# Substitutions in a nanobody directed at an actinomycete acyl carrier protein

The nanobody covered a patch of an Actinomycetes acyl carrier protein formed by the N-terminal helix, a short helical turn with its following loop, and a helix near the C-terminus.

Target sequence: MTATATTHRVSTLLSERFGVPVQEVHADARLKDLDLDSLALVEFALVAEEEFGVRLTEDDVTTDDTVADLARMLQGKGGDA

Starting nanobody: QVQLVESGGGSVQAGGSLRLSCAASGKTDSTWVVGWFRQAPGKEREGVAALYLEDRETYYADSVKGRFTVSLDNAKNTVYLQMNSLKPEDTALYYCAATNLLYVLLEELELWEYWGQGTQVTVSA

Structure prediction before any mutation:
Amino acid sequence: MTATATTHRVSTLLSERFGVPVQEVHADARLKDLDLDSLALVEFALVAEEEFGVRLTEDDVTTDDTVADLARMLQGKGGDA
Amino acid sequence: QVQLVESGGGSVQAGGSLRLSCAASGKTDSTWVVGWFRQAPGKEREGVAALYLEDRETYYADSVKGRFTVSLDNAKNTVYLQMNSLKPEDTALYYCAATNLLYVLLEELELWEYWGQGTQVTVSA
């Protein structure tokens, strides 16, 4: 999956499944600043496994990470881009 | 707080080439995607090409694919649009635009946050 395909899917998941308005999904926005807490990250990990086929743990991402950091991490775990 | 200035427009005969430049200044660390757009007289503004700055991924409208190339000169904070094999149908006012959104489509004009003033490209038969 290309890097832009990954960013597209992350943006879509955040907006459609987690209620983040599309105009707020800035690359440098921290997850906590989008009102995504630790419970939301657990939910995101489950959805990400379903959508990307990757396993996320609490060591992979925190609410201090940016949306771009999350996308980079998912791209790296996919291994094919 | 990002300012974009286009340059490089001009007149050329069909089959010719031009290179447009989009120089960015201000808080350029607030940009993630740069796009090129164009508007011919009497038509709606349309997307031409996009460049994602982090990974250099590029996207092109079908009408320019294979003829236009977008690139970045990081040292000069400048994005280029190389236009080859120009056709009269490419005649338009060309704009660069930028946004800090993680993902944006060329069709989503309202989501592009910063715009230049445009540079004219005229291609004669």

All structures were computed, so every effect on binding is a prediction rather than a measurement. Numbering is sequential along each chain and follows no antibody scheme.

Initially, binder CDR3 residues Asn100 and Leu102 made backbone-to-backbone hydrogen bonds with target Ala27 and Val25, respectively. CDR1 placed Trp32 against target Ala27 and Ala68, while CDR2 reached target Ala3, Thr4 and Arg72. Each design introduced substitutions into the baseline, the best nanobody so far, and was compared with it.

## 1. Leu105Glu

Leu105Glu was favored by the calculation and entered the baseline. Leucine had made no persistent target contact, and glutamate only grazed target His8, while binder Glu54 stopped packing against target Arg72. These contacts did not explain the gain.

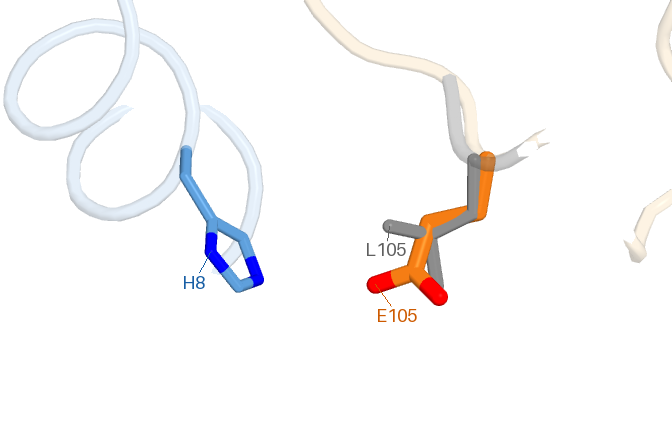
Leu105Glu beside target His8, with the old side chain in gray, the new one in orange and the target residue in blue. Each close-up shows one of several predicted models, with close polar atoms joined by dashes; the text goes by what most predictions agree on, which may be fewer bonds.

## 2. Glu57Asn and Leu102Arg

Combining Glu57Asn with Leu102Arg was predicted to diminish binding greatly. Binder Glu57 had hydrogen-bonded to target Thr4, and binder Leu102 had nestled among target Thr7, Val10, Ala27 and Val67. The variant could not be placed reliably. Burying a charge in that largely nonpolar pocket was probably costly, although neither substitution was tested alone.

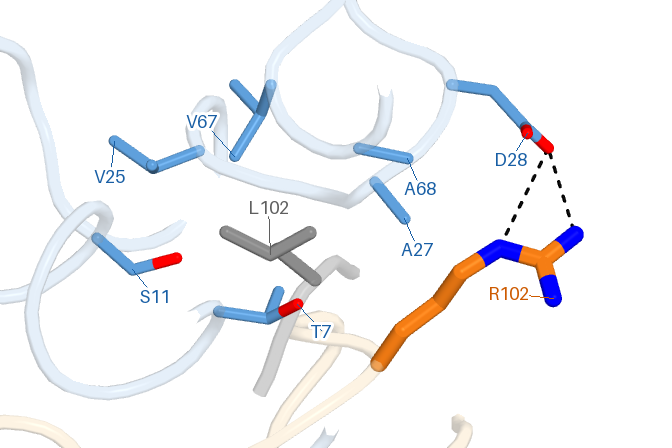
Leu102Arg with target residues including Thr7, Val25, Ala27 and Val67.

## 3. Thr31Ile

With Thr31Ile, predicted affinity was essentially unchanged, and the baseline stood. Neither side chain at this CDR1 position engaged the target consistently, which may explain why the hydroxyl was dispensable.

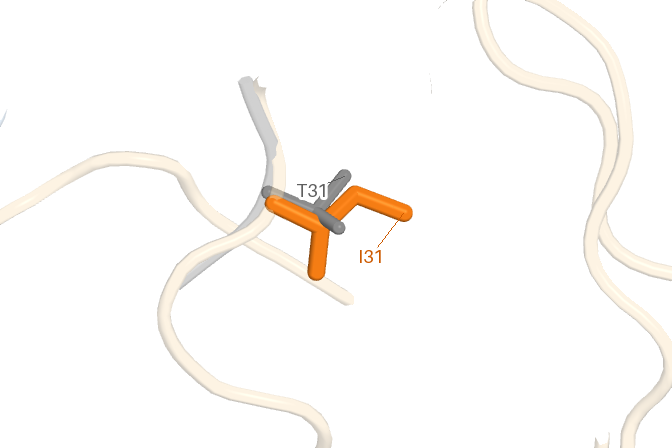
Thr31Ile, with no target residue near enough to be drawn.

## 4. Trp32Leu and Leu102Tyr

The calculation strongly disfavored Trp32Leu together with Leu102Tyr. Both original side chains had rested on target Ala27, and no dependable binding arrangement emerged without them. Tyrosine may have crowded the pocket, or leucine may have covered less surface than tryptophan, but the effects could not be separated.

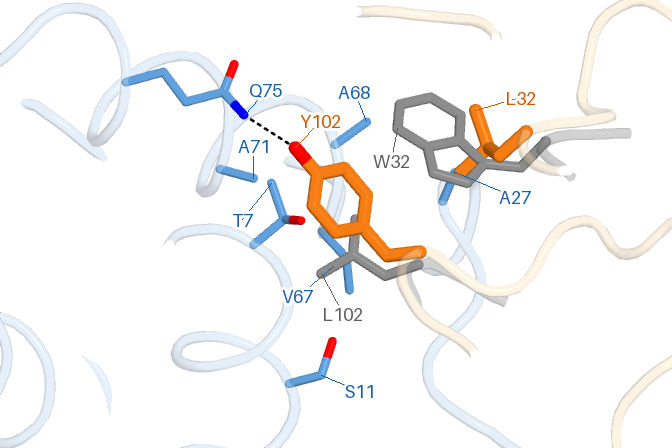
Trp32Leu and Leu102Tyr near target Thr7, Ala27, Val67 and Ala68.

## 5. Leu101Phe and Tyr103Glu

The modelled interaction became much weaker with Leu101Phe and Tyr103Glu. Binder Leu101 had lain across target Gln23, Val25 and His26, and binder Tyr103 against target Thr4 and His8. The variant's position on the target was too uncertain to assign new contacts, and either substitution could have been responsible.

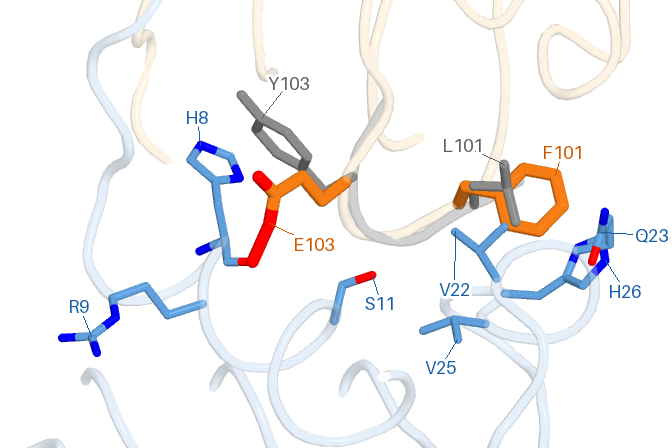
Leu101Phe and Tyr103Glu near target His8, Gln23, Val25 and His26.

## 6. Tyr103Thr

Predicted affinity was far lower with Tyr103Thr. Threonine contacted target Thr7 and His8 but did not reach Thr4 as tyrosine had. Binder Glu57 and Glu113 lost hydrogen bonds to target Thr4 and His26, respectively, although binder Asn100 gained one to that histidine. A small side chain apparently could not replace a broad ring along this helix.

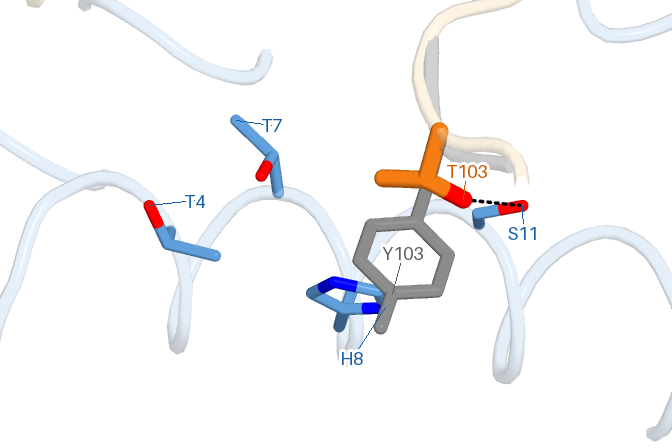
Tyr103Thr with target Thr4, Thr7, His8 and Ser11.

## 7. Leu101Thr

Leu101Thr was predicted to destabilize the complex severely. Packing against target Gln23, Val25 and His26 gave way to glancing contact with Val22, Val25 and His26. Threonine was probably too short and polar to cover this surface.

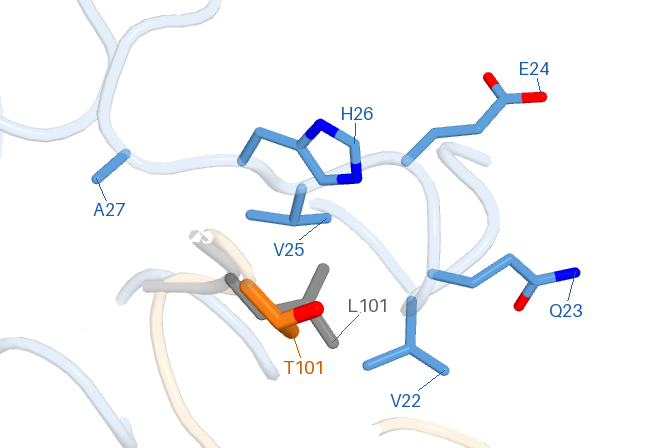
Leu101Thr beside the target segment from Val22 to Ala27.

## 8. Asn100Lys

Asn100Lys left the modelled interaction about as strong as before and was not adopted. Lysine preserved the backbone hydrogen bond to target Ala27 and replaced a hydrogen bond to target Asp28 with a salt bridge. Its packing on target His26 was lost, however, as was that of binder Trp32 on target Ala27 and Ala68. Gains and losses may have cancelled.

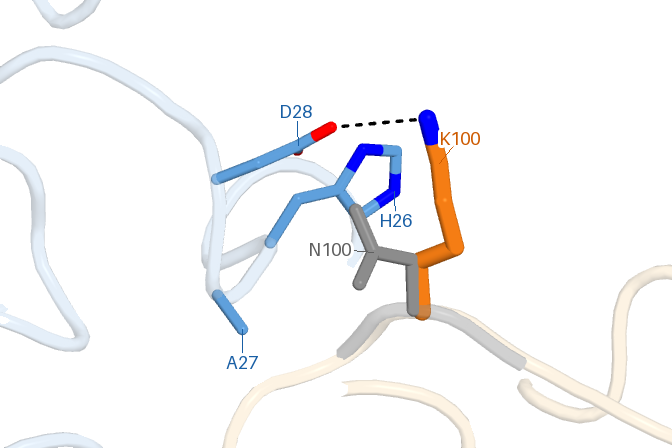
Asn100Lys with target His26, Ala27 and Asp28.

## 9. Leu102Phe

Leu102Phe was heavily disfavored by the calculation. The ring kept leucine's contacts and also reached target Val25, Ala68 and Ala71. Elsewhere, binder Tyr52 left target Thr4, and binder Asn100 and Glu113 lost hydrogen bonds to target Asp28 and His26. The extra bulk may have overfilled the pocket and displaced neighboring residues.

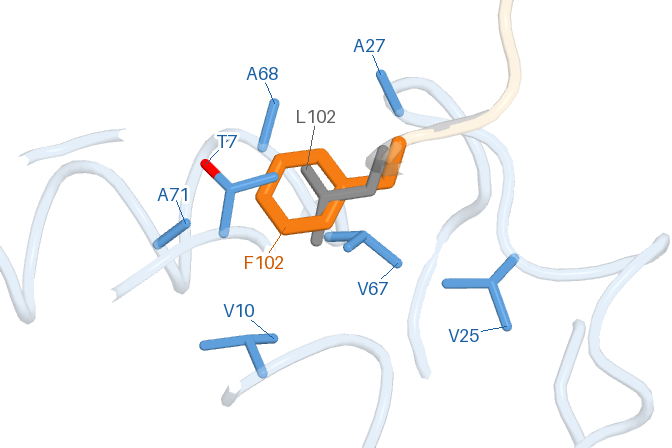
Leu102Phe among target Thr7, Val10, Val25, Ala27, Val67, Ala68 and Ala71.

## 10. Leu101Ile and Tyr103Thr

Pairing Leu101Ile with Tyr103Thr lowered predicted affinity sharply. Binder Ile101 retained only target His26, while binder Thr103 moved toward target Ser11, Val22 and Val25. The nanobody shifted, and CDR2 traded packing on target Ala3 and Thr4 for Ala5 and His8. Because Tyr103Thr alone had been very costly, the contribution of isoleucine remained unclear.

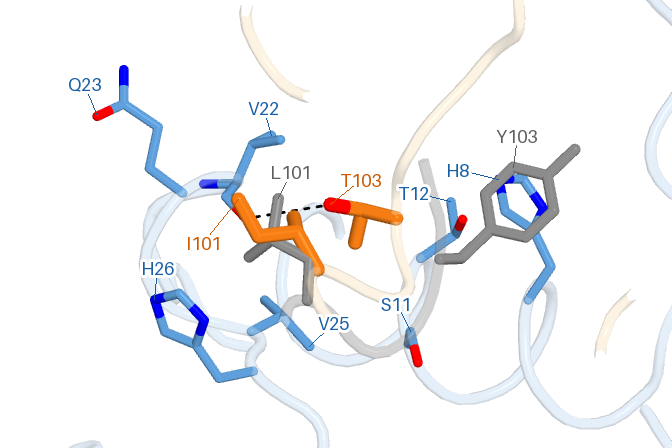
Leu101Ile and Tyr103Thr near target His8, Ser11, Val22, Val25 and His26.

## 11. Leu101Val and Leu111Phe

Leu101Val with Leu111Phe weakened the modelled interaction. Valine kept target Gln23 and gained Val22 but lost Val25 and His26. Phenylalanine met target Val22 and Gln23, just as binder Leu111 had. The shorter reach of valine was a plausible cause, though it was not isolated.

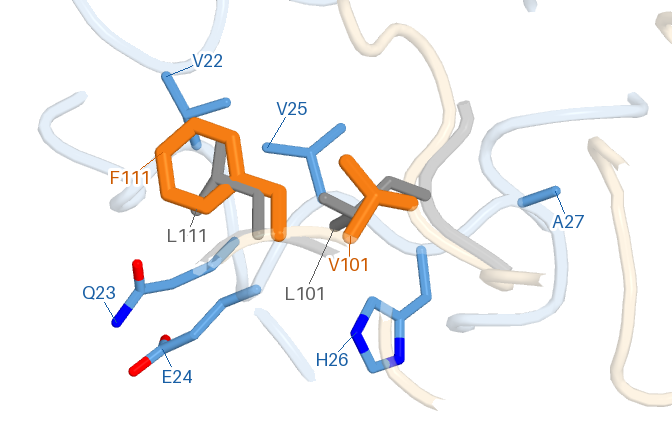
Leu101Val and Leu111Phe along target residues Val22 to Ala27.

## 12. Glu105Trp

Glu105Trp was predicted to diminish binding substantially. Both side chains merely brushed target His8, so the contacts offered no explanation. Since leucine had also fared worse than glutamate, this peripheral position may suit a charged or polar residue.

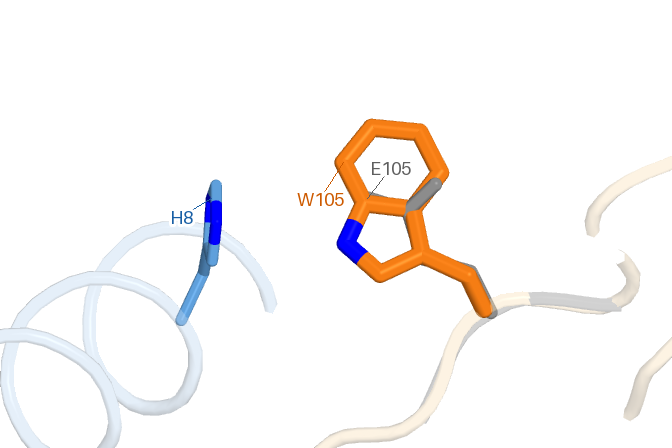
Glu105Trp beside target His8.

## 13. Asn100Trp and Tyr103Asp

Together, Asn100Trp and Tyr103Asp were predicted to destabilize the complex greatly. They removed the amide that had hydrogen-bonded to target Asp28 and the ring that had covered target Thr4 and His8. No trustworthy model of the complex resulted, leaving their separate roles unresolved.

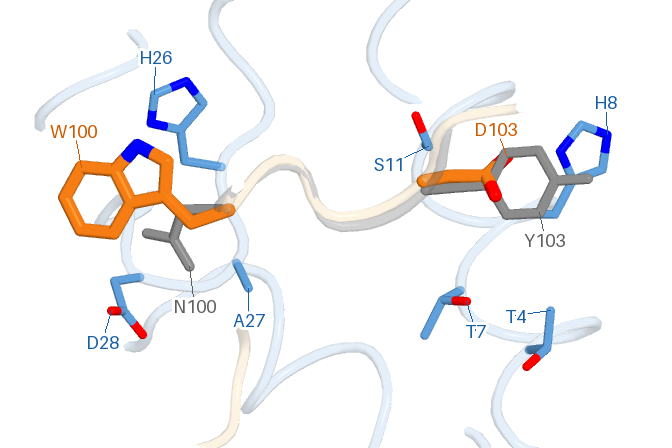
Asn100Trp and Tyr103Asp near target Thr4, His8, His26 and Asp28.

## 14. Thr31Ile and Leu102Ile

Thr31Ile with Leu102Ile was predicted to boost binding, and both joined the baseline. Binder Ile102 kept the backbone hydrogen bond to target Val25 and exchanged packing on target Val10 for Ser11, Val25 and Ala68. Binder Asn100 lost its hydrogen bond to target Asp28. Thr31Ile made no lasting contact and had been neutral alone, so the gain probably reflected a better fit of the β-branched side chain at binder position 102.

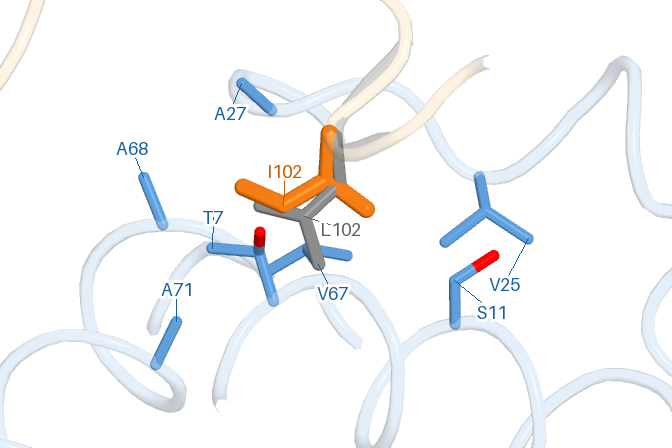
Leu102Ile among target residues including Thr7, Ser11, Val25, Ala27 and Val67.

## 15. Tyr52Leu

Predicted affinity was lower with Tyr52Leu. The ring had leaned on target Thr4, whereas leucine only skimmed target Ala5 and Thr7. Binder Glu57 lost its hydrogen bonds to target Thr4, and binder Tyr59 its packing there. New contacts from binder Trp32 and Glu54 to target Arg72 apparently did not compensate.

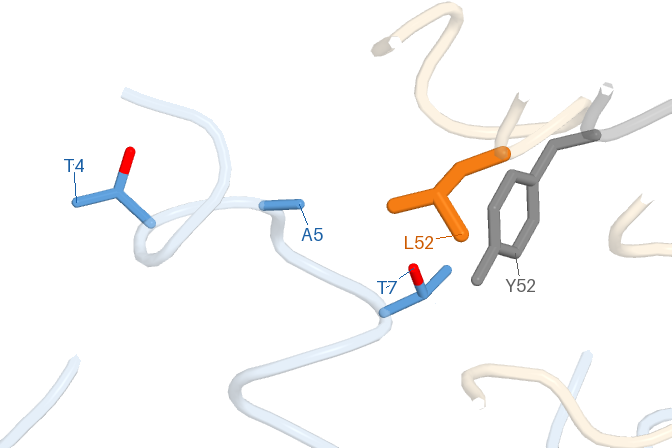
Tyr52Leu with target Thr4, Ala5 and Thr7.

## 16. Trp112Tyr

The modelled interaction grew stronger with Trp112Tyr, which was carried forward. Neither residue held a stable target contact. However, binder Asp55 gained hydrogen bonds to the backbone of target Ala3 and Thr4 as binder Glu57 and Tyr59 gave up interactions with that threonine, and binder Trp32 reached target Arg72. The benefit was presumably indirect.

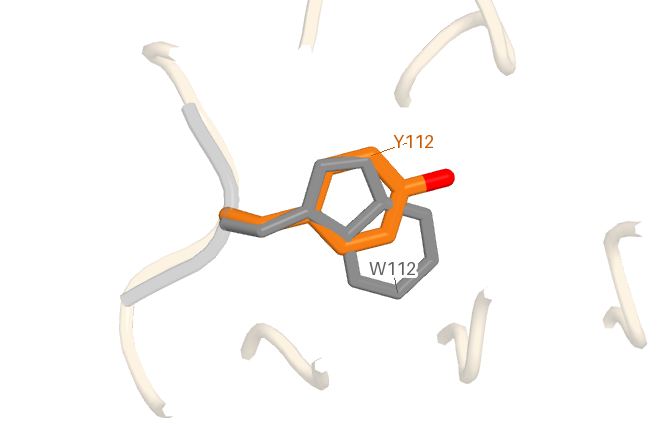
Trp112Tyr, with no target residue within drawing distance.

## 17. Tyr103Phe

The calculation was largely indifferent to Tyr103Phe, so the baseline kept tyrosine. Both rings lay against target Thr4, Thr7 and His8, suggesting that the aromatic surface mattered and the hydroxyl added little.

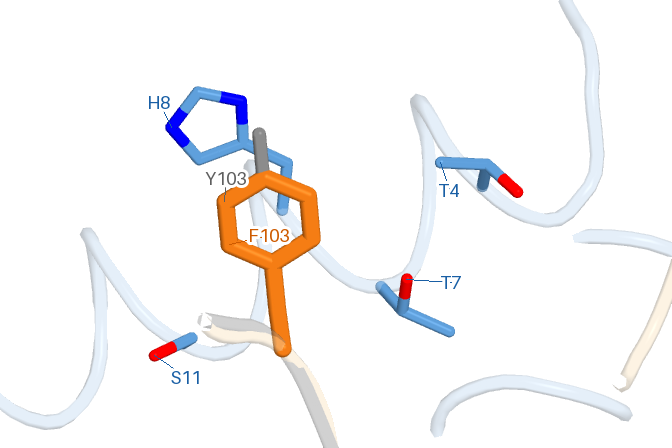
Tyr103Phe with target Thr4, Thr7, His8 and Ser11.

## 18. Tyr103Asp

Tyr103Asp gave much lower predicted affinity. Aspartate touched and hydrogen-bonded to target His8 but lost the ring's packing on target Thr4 and Thr7. Binder Asp55 also lost its hydrogen bond to target Ala3. As with threonine, a short polar side chain seemed a poor replacement for the ring.

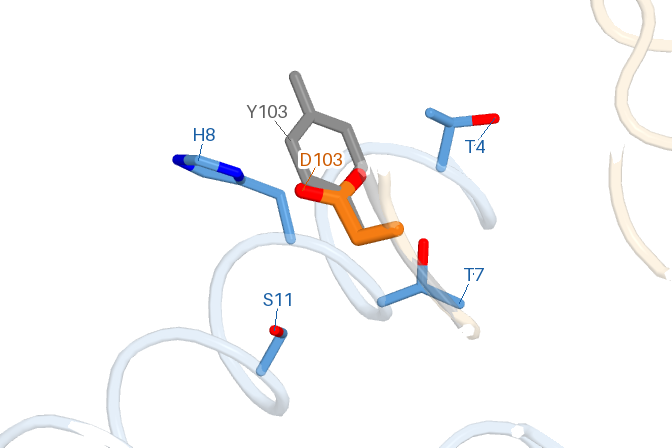
Tyr103Asp with target Thr4, Thr7, His8 and Ser11.

## The final design and the target's preferences

Design 16 was the best overall. It carried Thr31Ile, Leu102Ile, Leu105Glu and Trp112Tyr, and its predicted affinity was far higher than that of the starting nanobody, with a confidently modelled interface.

Final nanobody: QVQLVESGGGSVQAGGSLRLSCAASGKTDSIWVVGWFRQAPGKEREGVAALYLEDRETYYADSVKGRFTVSLDNAKNTVYLQMNSLKPEDTALYYCAATNLIYVELEELELYEYWGQGTQVTVSA

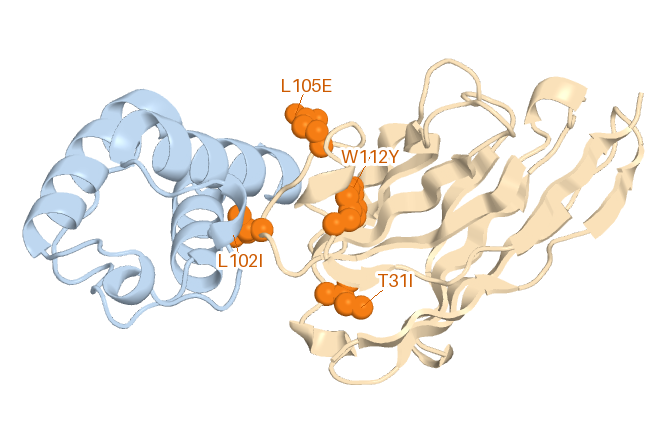
The final complex, with the target in pale blue, the binder in pale orange and side chains differing from the start as orange spheres.

The predictions favored an interface centered on binder positions 100 to 103, with backbone hydrogen bonds to target Val25 and Ala27. Binder position 100 accepted asparagine or lysine. Position 101 did best with leucine, spanning target Gln23, Val25 and His26. Position 102 called for a medium aliphatic side chain, apparently isoleucine over leucine, between target Thr7, Ala27 and Val67. Position 103 needed an aromatic ring against the target's N-terminal helix.

Around this core, the calculations preferred binder Tyr52 against target Thr4, along with binder Glu105 and Tyr112, which made little or no direct contact. They disfavored threonine at binder position 101, phenylalanine and probably other bulky or charged residues at 102, small polar or acidic residues at 103, and large hydrophobic residues at 105.